Biochemist: The starting design is a nanobody against the anti-sigma F factor antagonist from Bacillota.

Target: MKYQVQENCLTIFLPGELDHHNAEEIRKESDHLIEHNHIRYVIFDFADTKFCDSSGIGVIMGRYRKIYMLGGEVCAVHTSERIRKILMMSGVTKIMQIYEEEK

Nanobody: QVQLVESGGGLVQAGGSLRLSCAASGFTVDDYSMAWFRRAPGKEREFVAAILRTGDRIFYTDSVKGRFTISRDHAKNTVSLQMNSLRPEDTAVYYCAAGESEILFQGYYDYWGQGTRVTVSA

A model of the two together, with the target as the first chain:
């Protein structure tokens, strides 16, 4: 899993396809990082992500619930139009803001 | 002494426009990441827009993209938020914030204004 930690903020650089094959690894590694680094903020970076299925949505929701219990926040950045629509249609945007970078 | 003072809030009909201004003193707006947050009645404060100190990178929350524009004015040492096509759900107290980090979460902003109220009527 590609990631960056800065203070209590974890950035997860999501893979090209966020699906069943990588969901469990991301969950396990992010659990460890959240606990070891006292993470309170998670950024999901979708810059490389072109596909996201229900397993990928489940990973995002699981990270949100874990961070919410700790009093923190999560967000998404660098979403493509397709990914943004997937997040909206799945209801994830009701619990997580999408930040759009202007180019 | 660092201070941020917002102005420009008011009552406006849906579809209208407002321009918020944030006057900074005690520091130069070019040296900080500058942001606008808002708090609607009964809700938590949420991110609206930011202009980062490095490379002038600009971010918006998706619900305001294409309607709101953040800008810096170096000569006046201000940051502005032009709000067009306003909707009732944009009703909130709007806060100006400044921080040294390029992380967009509110916990990374050290200086905050007192807020300016925006009410958008149907």
């Amino acid at each position: 899993m590609k990631y960056q930690v800065q203070e209590n903020c974890l950035t997860i650089f999501l893979p090209g396809e966020l699906d069943h094959h990588n969901a469990e690894e991301i969950r396990k590694e992010s659990d460890h990082l959240i606990e070891h680094n006292h993470i309170r903020y998670v950024i999901f970076d979708f810059a490389d992500t072109k596909f996201c299925d229900s397993s990928g949505i489940g990973v995002i929701m699981g990270r949100y619930r874990k961070i919410y219990m700790l009093g923190g926040e999560v967000c998404a950045v660098h979403t493509s139009e397709r990914i943004r629509k997937i997040l909206m249609m799945s209801g994830v945007t009701k619990i997580m803001q999408i930040y759009e970078e202007e180019k | 002494q660092v201070q941020l003072v917002e102005s420009g809030g008011g009552l406006v009909q849906a579809g209208g426009s407002l321009r918020l201004s944030c006057a900074a003193s005690g520091f130069t707006v070019d040296d900080y990441s500058m942001a606008w947050f808002r708090r609607a009645p009964g809700k938590e404060r949420e991110f609206v827009a930011a202009i980062l100190r490095t490379g002038d990178r600009i971010f918006y929350t998706d619900s305001v993209k294409g309607r709101f524009t953040i800008s810096r004015d170096h000569a006046k040492n201000t940051v502005s938020l032009q709000m067009n096509s306003l909707r009732p759900e944009d009703t909130a107290v709007y806060y100006c914030a400044a921080g040294e980090s390029e992380i967009l979460f509110q916990g990374y902003y050290d200086y905050w204004g007192q807020g300016t109220r925006v009410t958008v009527s149907a």

How does it sit?

Structural biologist: Numbering sequentially along each chain, its CDR3 places Phe105 against the target's strands, around Tyr41, Ile43 and Cys75. CDR2 and the adjoining framework follow target residues Gln97 to Glu102, making backbone hydrogen bonds. These structures and binding effects are model predictions, so experiments might show otherwise.

Biochemist: Would a nanobody with Arg57Tyr in CDR2 and Ile103Val in CDR3 be predicted to bind better or worse than the start?

Structural biologist: Far worse. Arg57 originally forms a salt bridge with target Glu101, and Ile103 rests against target Gln6 and Cys9. The candidate cannot be placed reliably, and neither mutation can be singled out. The start remains the incumbent, our best design so far.

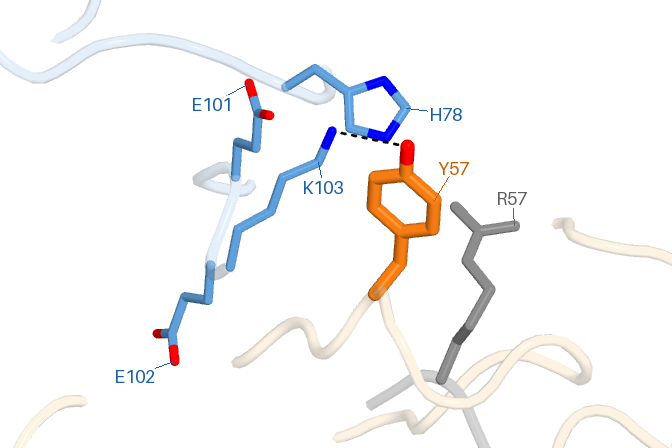
Arg57Tyr, with the old side chain gray, the new one orange, and target His78, Glu101, Glu102 and Lys103 blue. These views use one predicted model apiece and draw its polar contacts as dashes; the text counts only contacts that most of the models share.

Biochemist: Does Arg57Gln improve predicted binding?

Structural biologist: No, it makes it worse. Glutamine still reaches target Glu101, but a hydrogen bond replaces the salt bridge, suggesting that the positive charge matters.

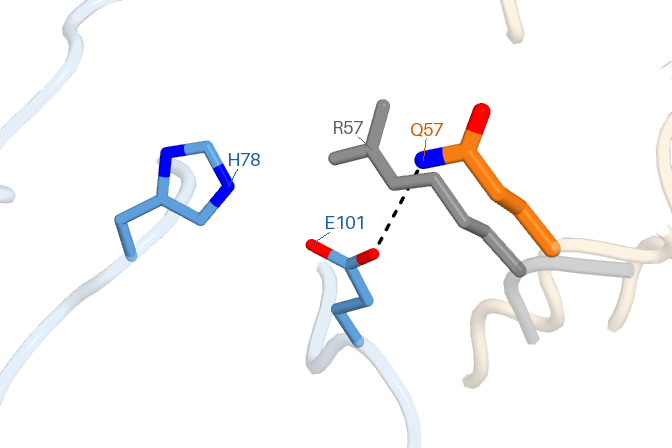
Arg57Gln beside target His78 and Glu101.

Biochemist: Is predicted binding diminished with Ile58Lys and Phe59His in CDR2?

Structural biologist: Yes, greatly. In the incumbent, Ile58 lies against target Glu102, their backbones hydrogen-bonded, while Phe59 covers target Glu101. More polar replacements may spoil that packing, but no dependable arrangement emerges to show it.

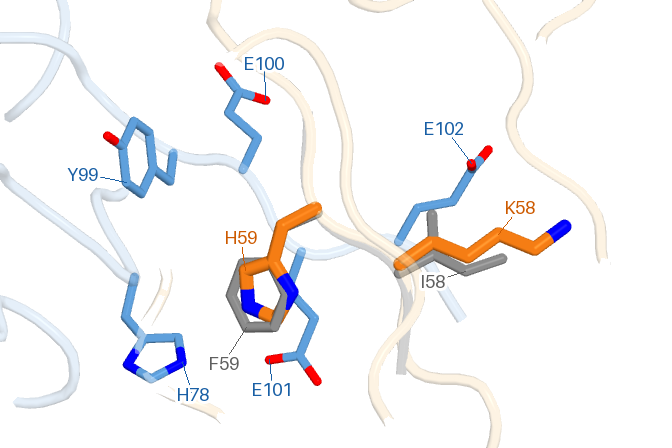
Ile58Lys and Phe59His near target His78 and Tyr99 through Glu102.

Biochemist: Should we expect better or worse binding from Phe105Leu in CDR3?

Structural biologist: Far worse. Leucine keeps contact with target Tyr41, Ile43, Glu73 and Cys75, but loses Cys9, Val42 and Val74. It apparently cannot fill the space the ring occupies, and a new hydrogen bond from binder Tyr108 to the target's Cys9 backbone does not compensate.

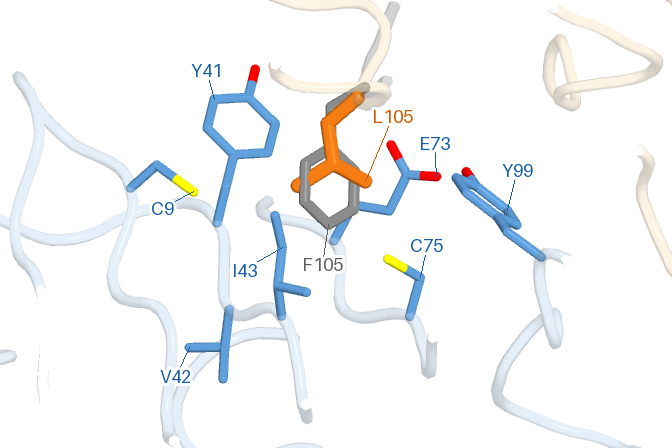
Phe105Leu among target Cys9, Tyr41, Val42, Ile43, Glu73 and Cys75.

Biochemist: Do Arg57His in CDR2 and Tyr108Lys in CDR3 improve modelled binding?

Structural biologist: No, they make it much worse. Mostly neutral histidine probably weakens the pairing with target Glu101. Lysine removes a ring that leans on target Glu7 and Tyr41, in a residue that also hydrogen-bonds to Asn8. The candidate's placement is uncertain, so either could be responsible.

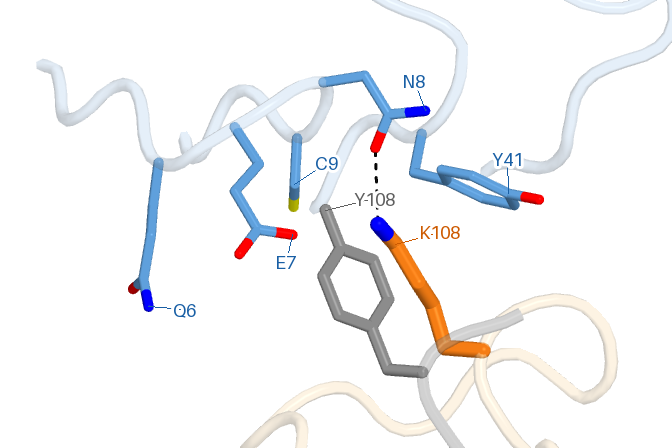
Tyr108Lys near target Glu7, Asn8 and Tyr41.

Biochemist: Is computed binding diminished by Phe59Leu in CDR2?

Structural biologist: Yes, it is. Both side chains touch target Glu101, so the contacts do not explain the loss. The broader ring may simply fit better.

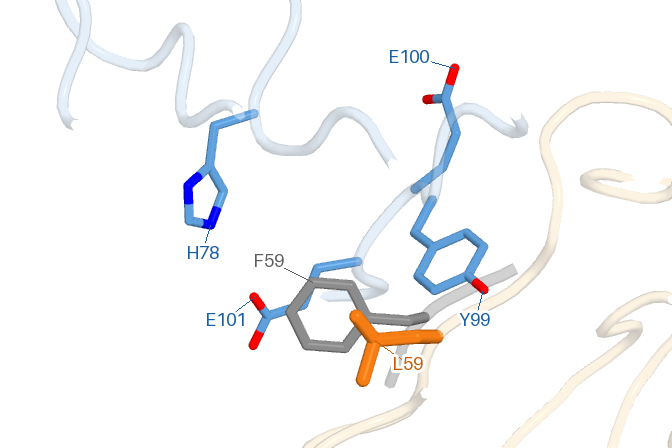
Phe59Leu beside target Tyr99, Glu100 and Glu101.

Biochemist: Would Ile58Asn, next door, be predicted to bind better or worse than the incumbent?

Structural biologist: Worse. The backbone hydrogen bond with target Glu102 survives, but the packing against it disappears. Isoleucine's nonpolar bulk seems useful even here, perhaps against glutamate's carbon stem.

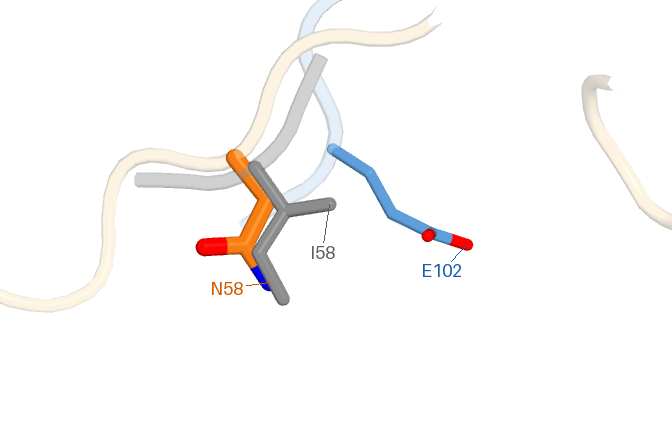
Ile58Asn beside target Glu102.

Biochemist: Do Phe105Val and Gly107Tyr in CDR3 improve predicted binding?

Structural biologist: No, it falls sharply, and no trustworthy pose results. Valine may underfill Phe105's site on the target's strands, while tyrosine may crowd the spot where Gly107 grazes target Tyr41.

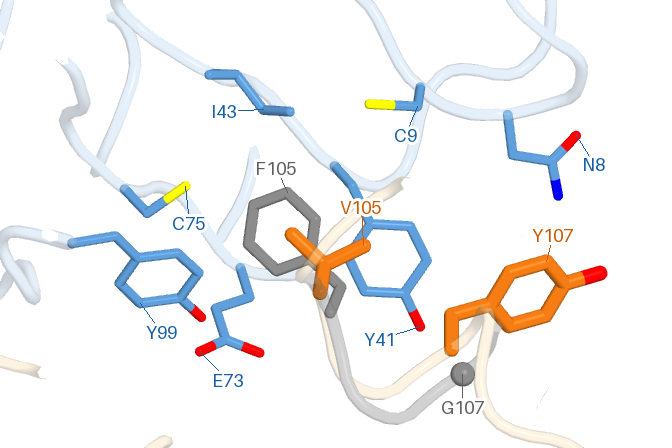
Phe105Val and Gly107Tyr near target Tyr41, Ile43 and Cys75.

Biochemist: Is modelled binding diminished with Gln106Lys and Tyr108Phe in CDR3?

Structural biologist: No, it is enhanced, and this candidate becomes the incumbent. Gln106 only brushes target Glu73, whereas positively charged lysine forms a salt bridge with it. Phe108 gives up the hydrogen bond to target Asn8, stays against Glu7 and Tyr41, and adds Cys9. The charge pair is a plausible cause, but neither mutation is isolated.

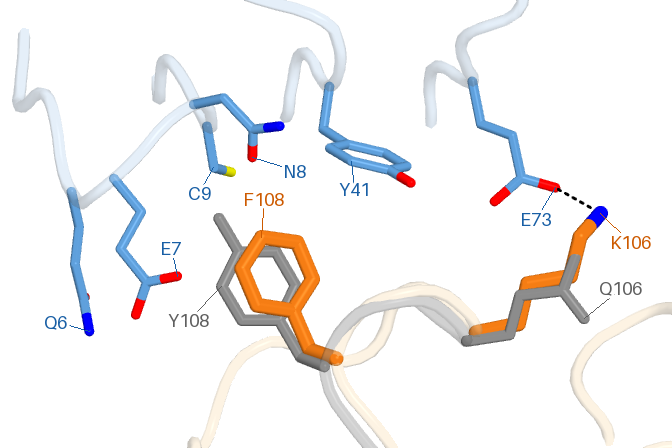
Gln106Lys and Tyr108Phe with target Glu7, Asn8, Cys9, Tyr41 and Glu73.

Biochemist: Would adding Phe59Tyr in CDR2, with Phe105Tyr and Lys106Asn in CDR3, make predicted binding better or worse?

Structural biologist: Far worse. Asparagine cannot keep the salt bridge to target Glu73, and the tyrosines add hydroxyls to rings that lie against target Glu101 and the strands around Ile43. With no reliable pose, the cause stays unresolved.

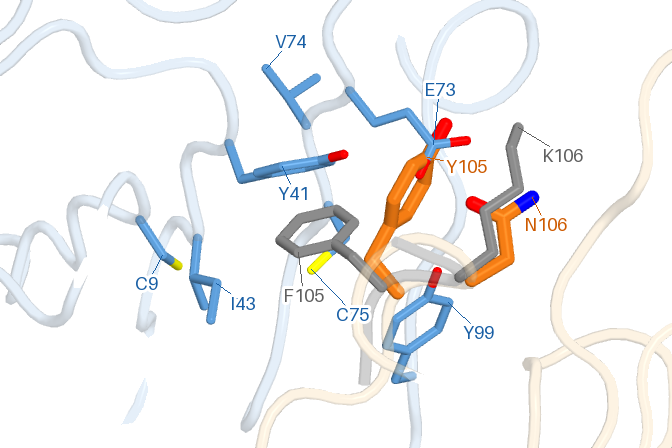
Phe105Tyr and Lys106Asn laid onto the earlier design's pose, near target Tyr41, Ile43 and Glu73.

Biochemist: Does Gly107Ala in CDR3 improve computed binding?

Structural biologist: Yes, and it is carried forward. Alanine settles against target Tyr41, which glycine hardly reaches. Its methyl group probably fills a small gap and may also steady the loop.

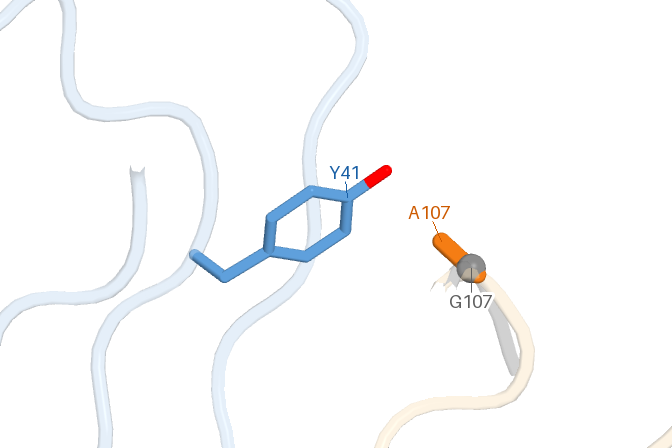
Gly107Ala beside target Tyr41.

Biochemist: Is predicted binding diminished by Asp56Gly in CDR2?

Structural biologist: No, it is about the same, so the incumbent stays. Neither residue keeps lasting contact with the target. Binder Tyr60 gains a hydrogen bond to target Glu102, without evident benefit.

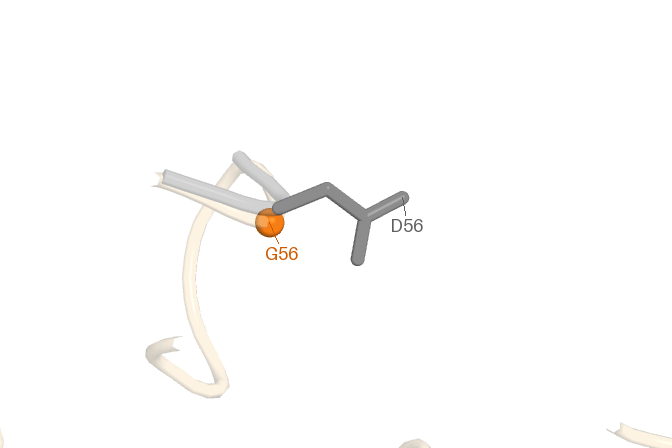
Asp56Gly, with no target residue close enough to draw.

Biochemist: Should we expect better or worse binding from Leu104Trp and Phe105Ile in CDR3?

Structural biologist: Far worse. Tryptophan keeps leucine's contact with target Tyr99 and adds Ile43 and Val77, while binder Ser101 gains a hydrogen bond to target Glu7. However, Ile105 retains only target Tyr41 and Ile43, binder Lys106 loses its salt bridge, and binder Asp62 loses its packing against target Ile98. The losses apparently outweigh the gains, though either mutation could contribute.

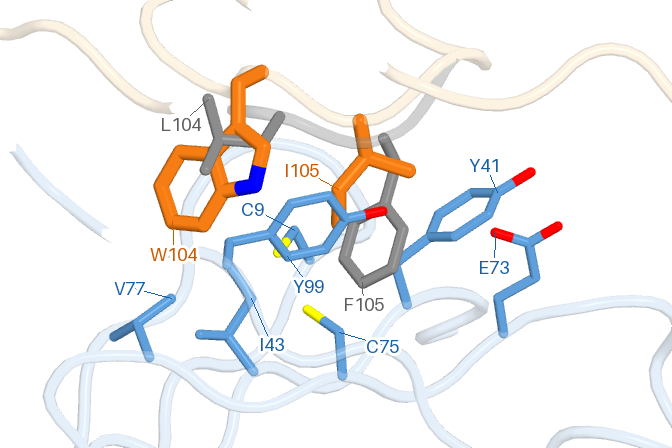
Leu104Trp and Phe105Ile among target Tyr41, Ile43, Val77 and Tyr99.

Biochemist: Does Glu100Leu, in the binder's CDR3, improve modelled binding?

Structural biologist: No, it is roughly neutral and is not kept. Neither side chain consistently engages the target, which probably explains the tolerance.

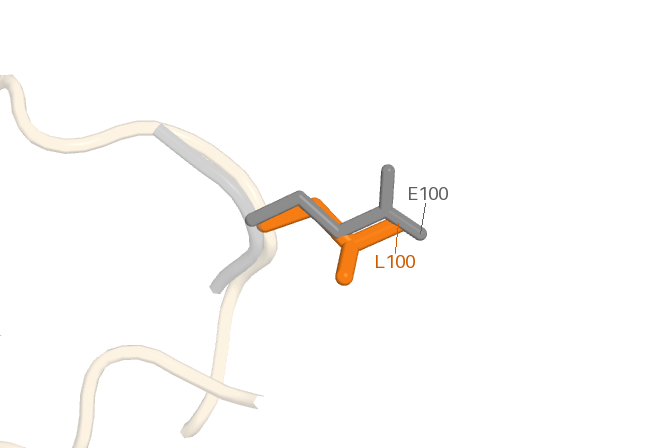
Binder Glu100Leu, with no target residue near enough to show.

Biochemist: Is predicted binding diminished with Ser33Thr in CDR1, plus Glu102Asp and Tyr109Phe in CDR3?

Structural biologist: No, it is enhanced, and all three join the incumbent. None of these positions steadily touches the target before or after, although binder Phe59 gains contact with target Tyr99. An indirect effect on loop shape is possible, but the contacts cannot assign credit.

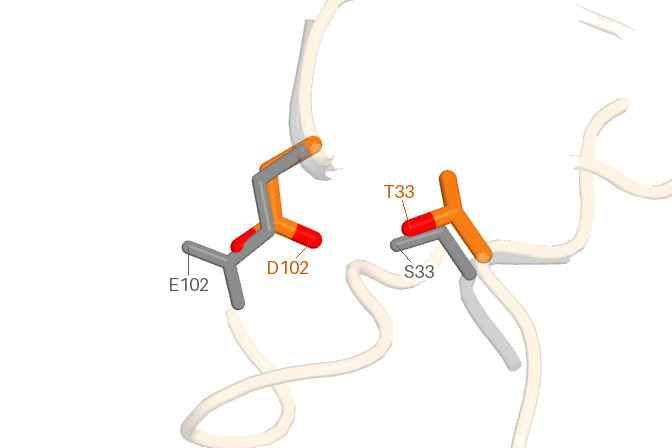
Binder Ser33Thr and Glu102Asp, with no target residue close enough to draw.

Biochemist: Would Phe108Glu in CDR3 be predicted to bind better or worse than this incumbent?

Structural biologist: Worse. Phenylalanine rests on target Glu7 and Tyr41. Glutamate still touches Tyr41 and hydrogen-bonds to it, but brings negative charge near Glu7, probably causing repulsion. Other contacts shift too: binder Leu104 and Lys106 gain backbone hydrogen bonds, while binder Phe59 loses target Tyr99 and binder Phe105 loses target Val42.

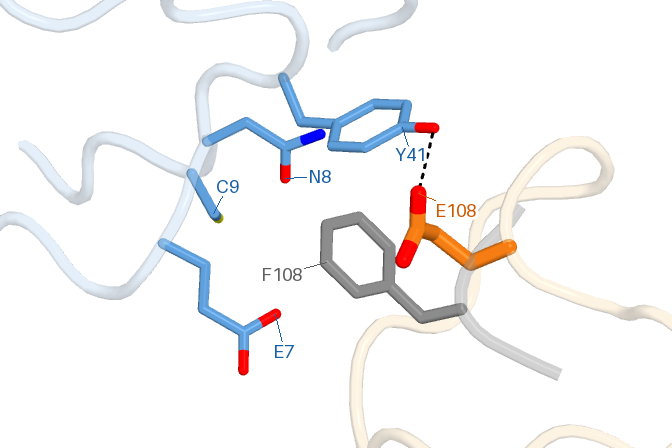
Phe108Glu near target Glu7, Asn8, Cys9 and Tyr41.

Biochemist: Do Arg57Tyr and Ile58His in CDR2 improve computed binding?

Structural biologist: No, they make it much worse. Tyr57 merely skims target Glu101 and Glu102, with the salt bridge gone. His58 keeps the backbone hydrogen bond to target Glu102 but loses the packing. Both losses echo the single mutations at these positions.

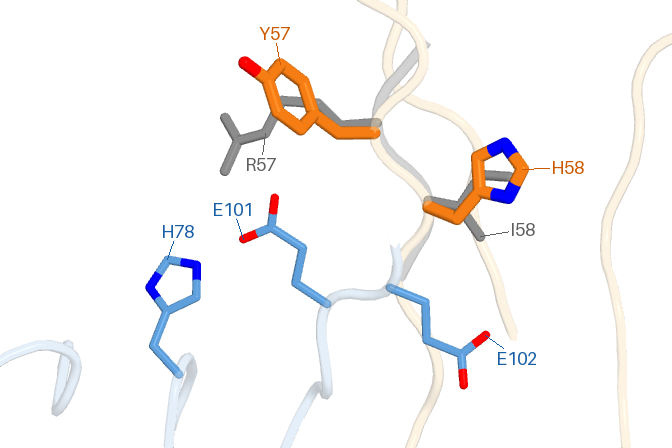
Arg57Tyr and Ile58His beside target His78, Glu101 and Glu102.

Biochemist: Which design comes out best overall?

Structural biologist: The one carrying Ser33Thr, Glu102Asp, Gln106Lys, Gly107Ala, Tyr108Phe and Tyr109Phe. It is predicted to bind far better than the start, with a confidently modelled interface.

Its sequence: QVQLVESGGGLVQAGGSLRLSCAASGFTVDDYTMAWFRRAPGKEREFVAAILRTGDRIFYTDSVKGRFTISRDHAKNTVSLQMNSLRPEDTAVYYCAAGESDILFKAFFDYWGQGTRVTVSA

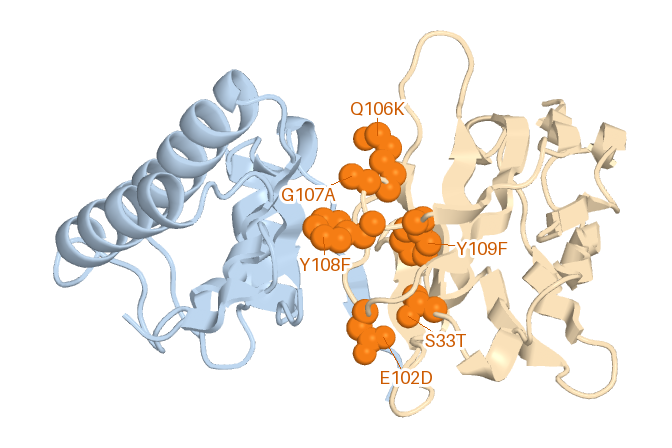
The final complex, with the target pale blue, the binder pale orange and side chains that differ from the start as orange spheres.

Biochemist: So what does this target want from a binder?

Structural biologist: Against the target's strands, the predictions favor phenylalanine at binder position 105, where even leucine is very costly. Nearby, they favor a small alanine at 107 against target Tyr41, and an aromatic ring at 108. Lysine at 106, facing target Glu73, is favored together with Phe108. Nonpolar Ile103 and Leu104 complete this CDR3 patch, though neither is varied alone.

Along the target's acidic tail, they favor positively charged Arg57, nonpolar Ile58 and aromatic Phe59 on the binder. Backbone hydrogen bonds from binder positions 58, 60 and 62 align this stretch, and framework Lys65 pairs with target Glu100.

They argue against shrinking binder Phe105, removing the charge at 57, making 58 polar, or placing an acid beside target Glu7. Positions away from the interface appear more forgiving, and may help indirectly.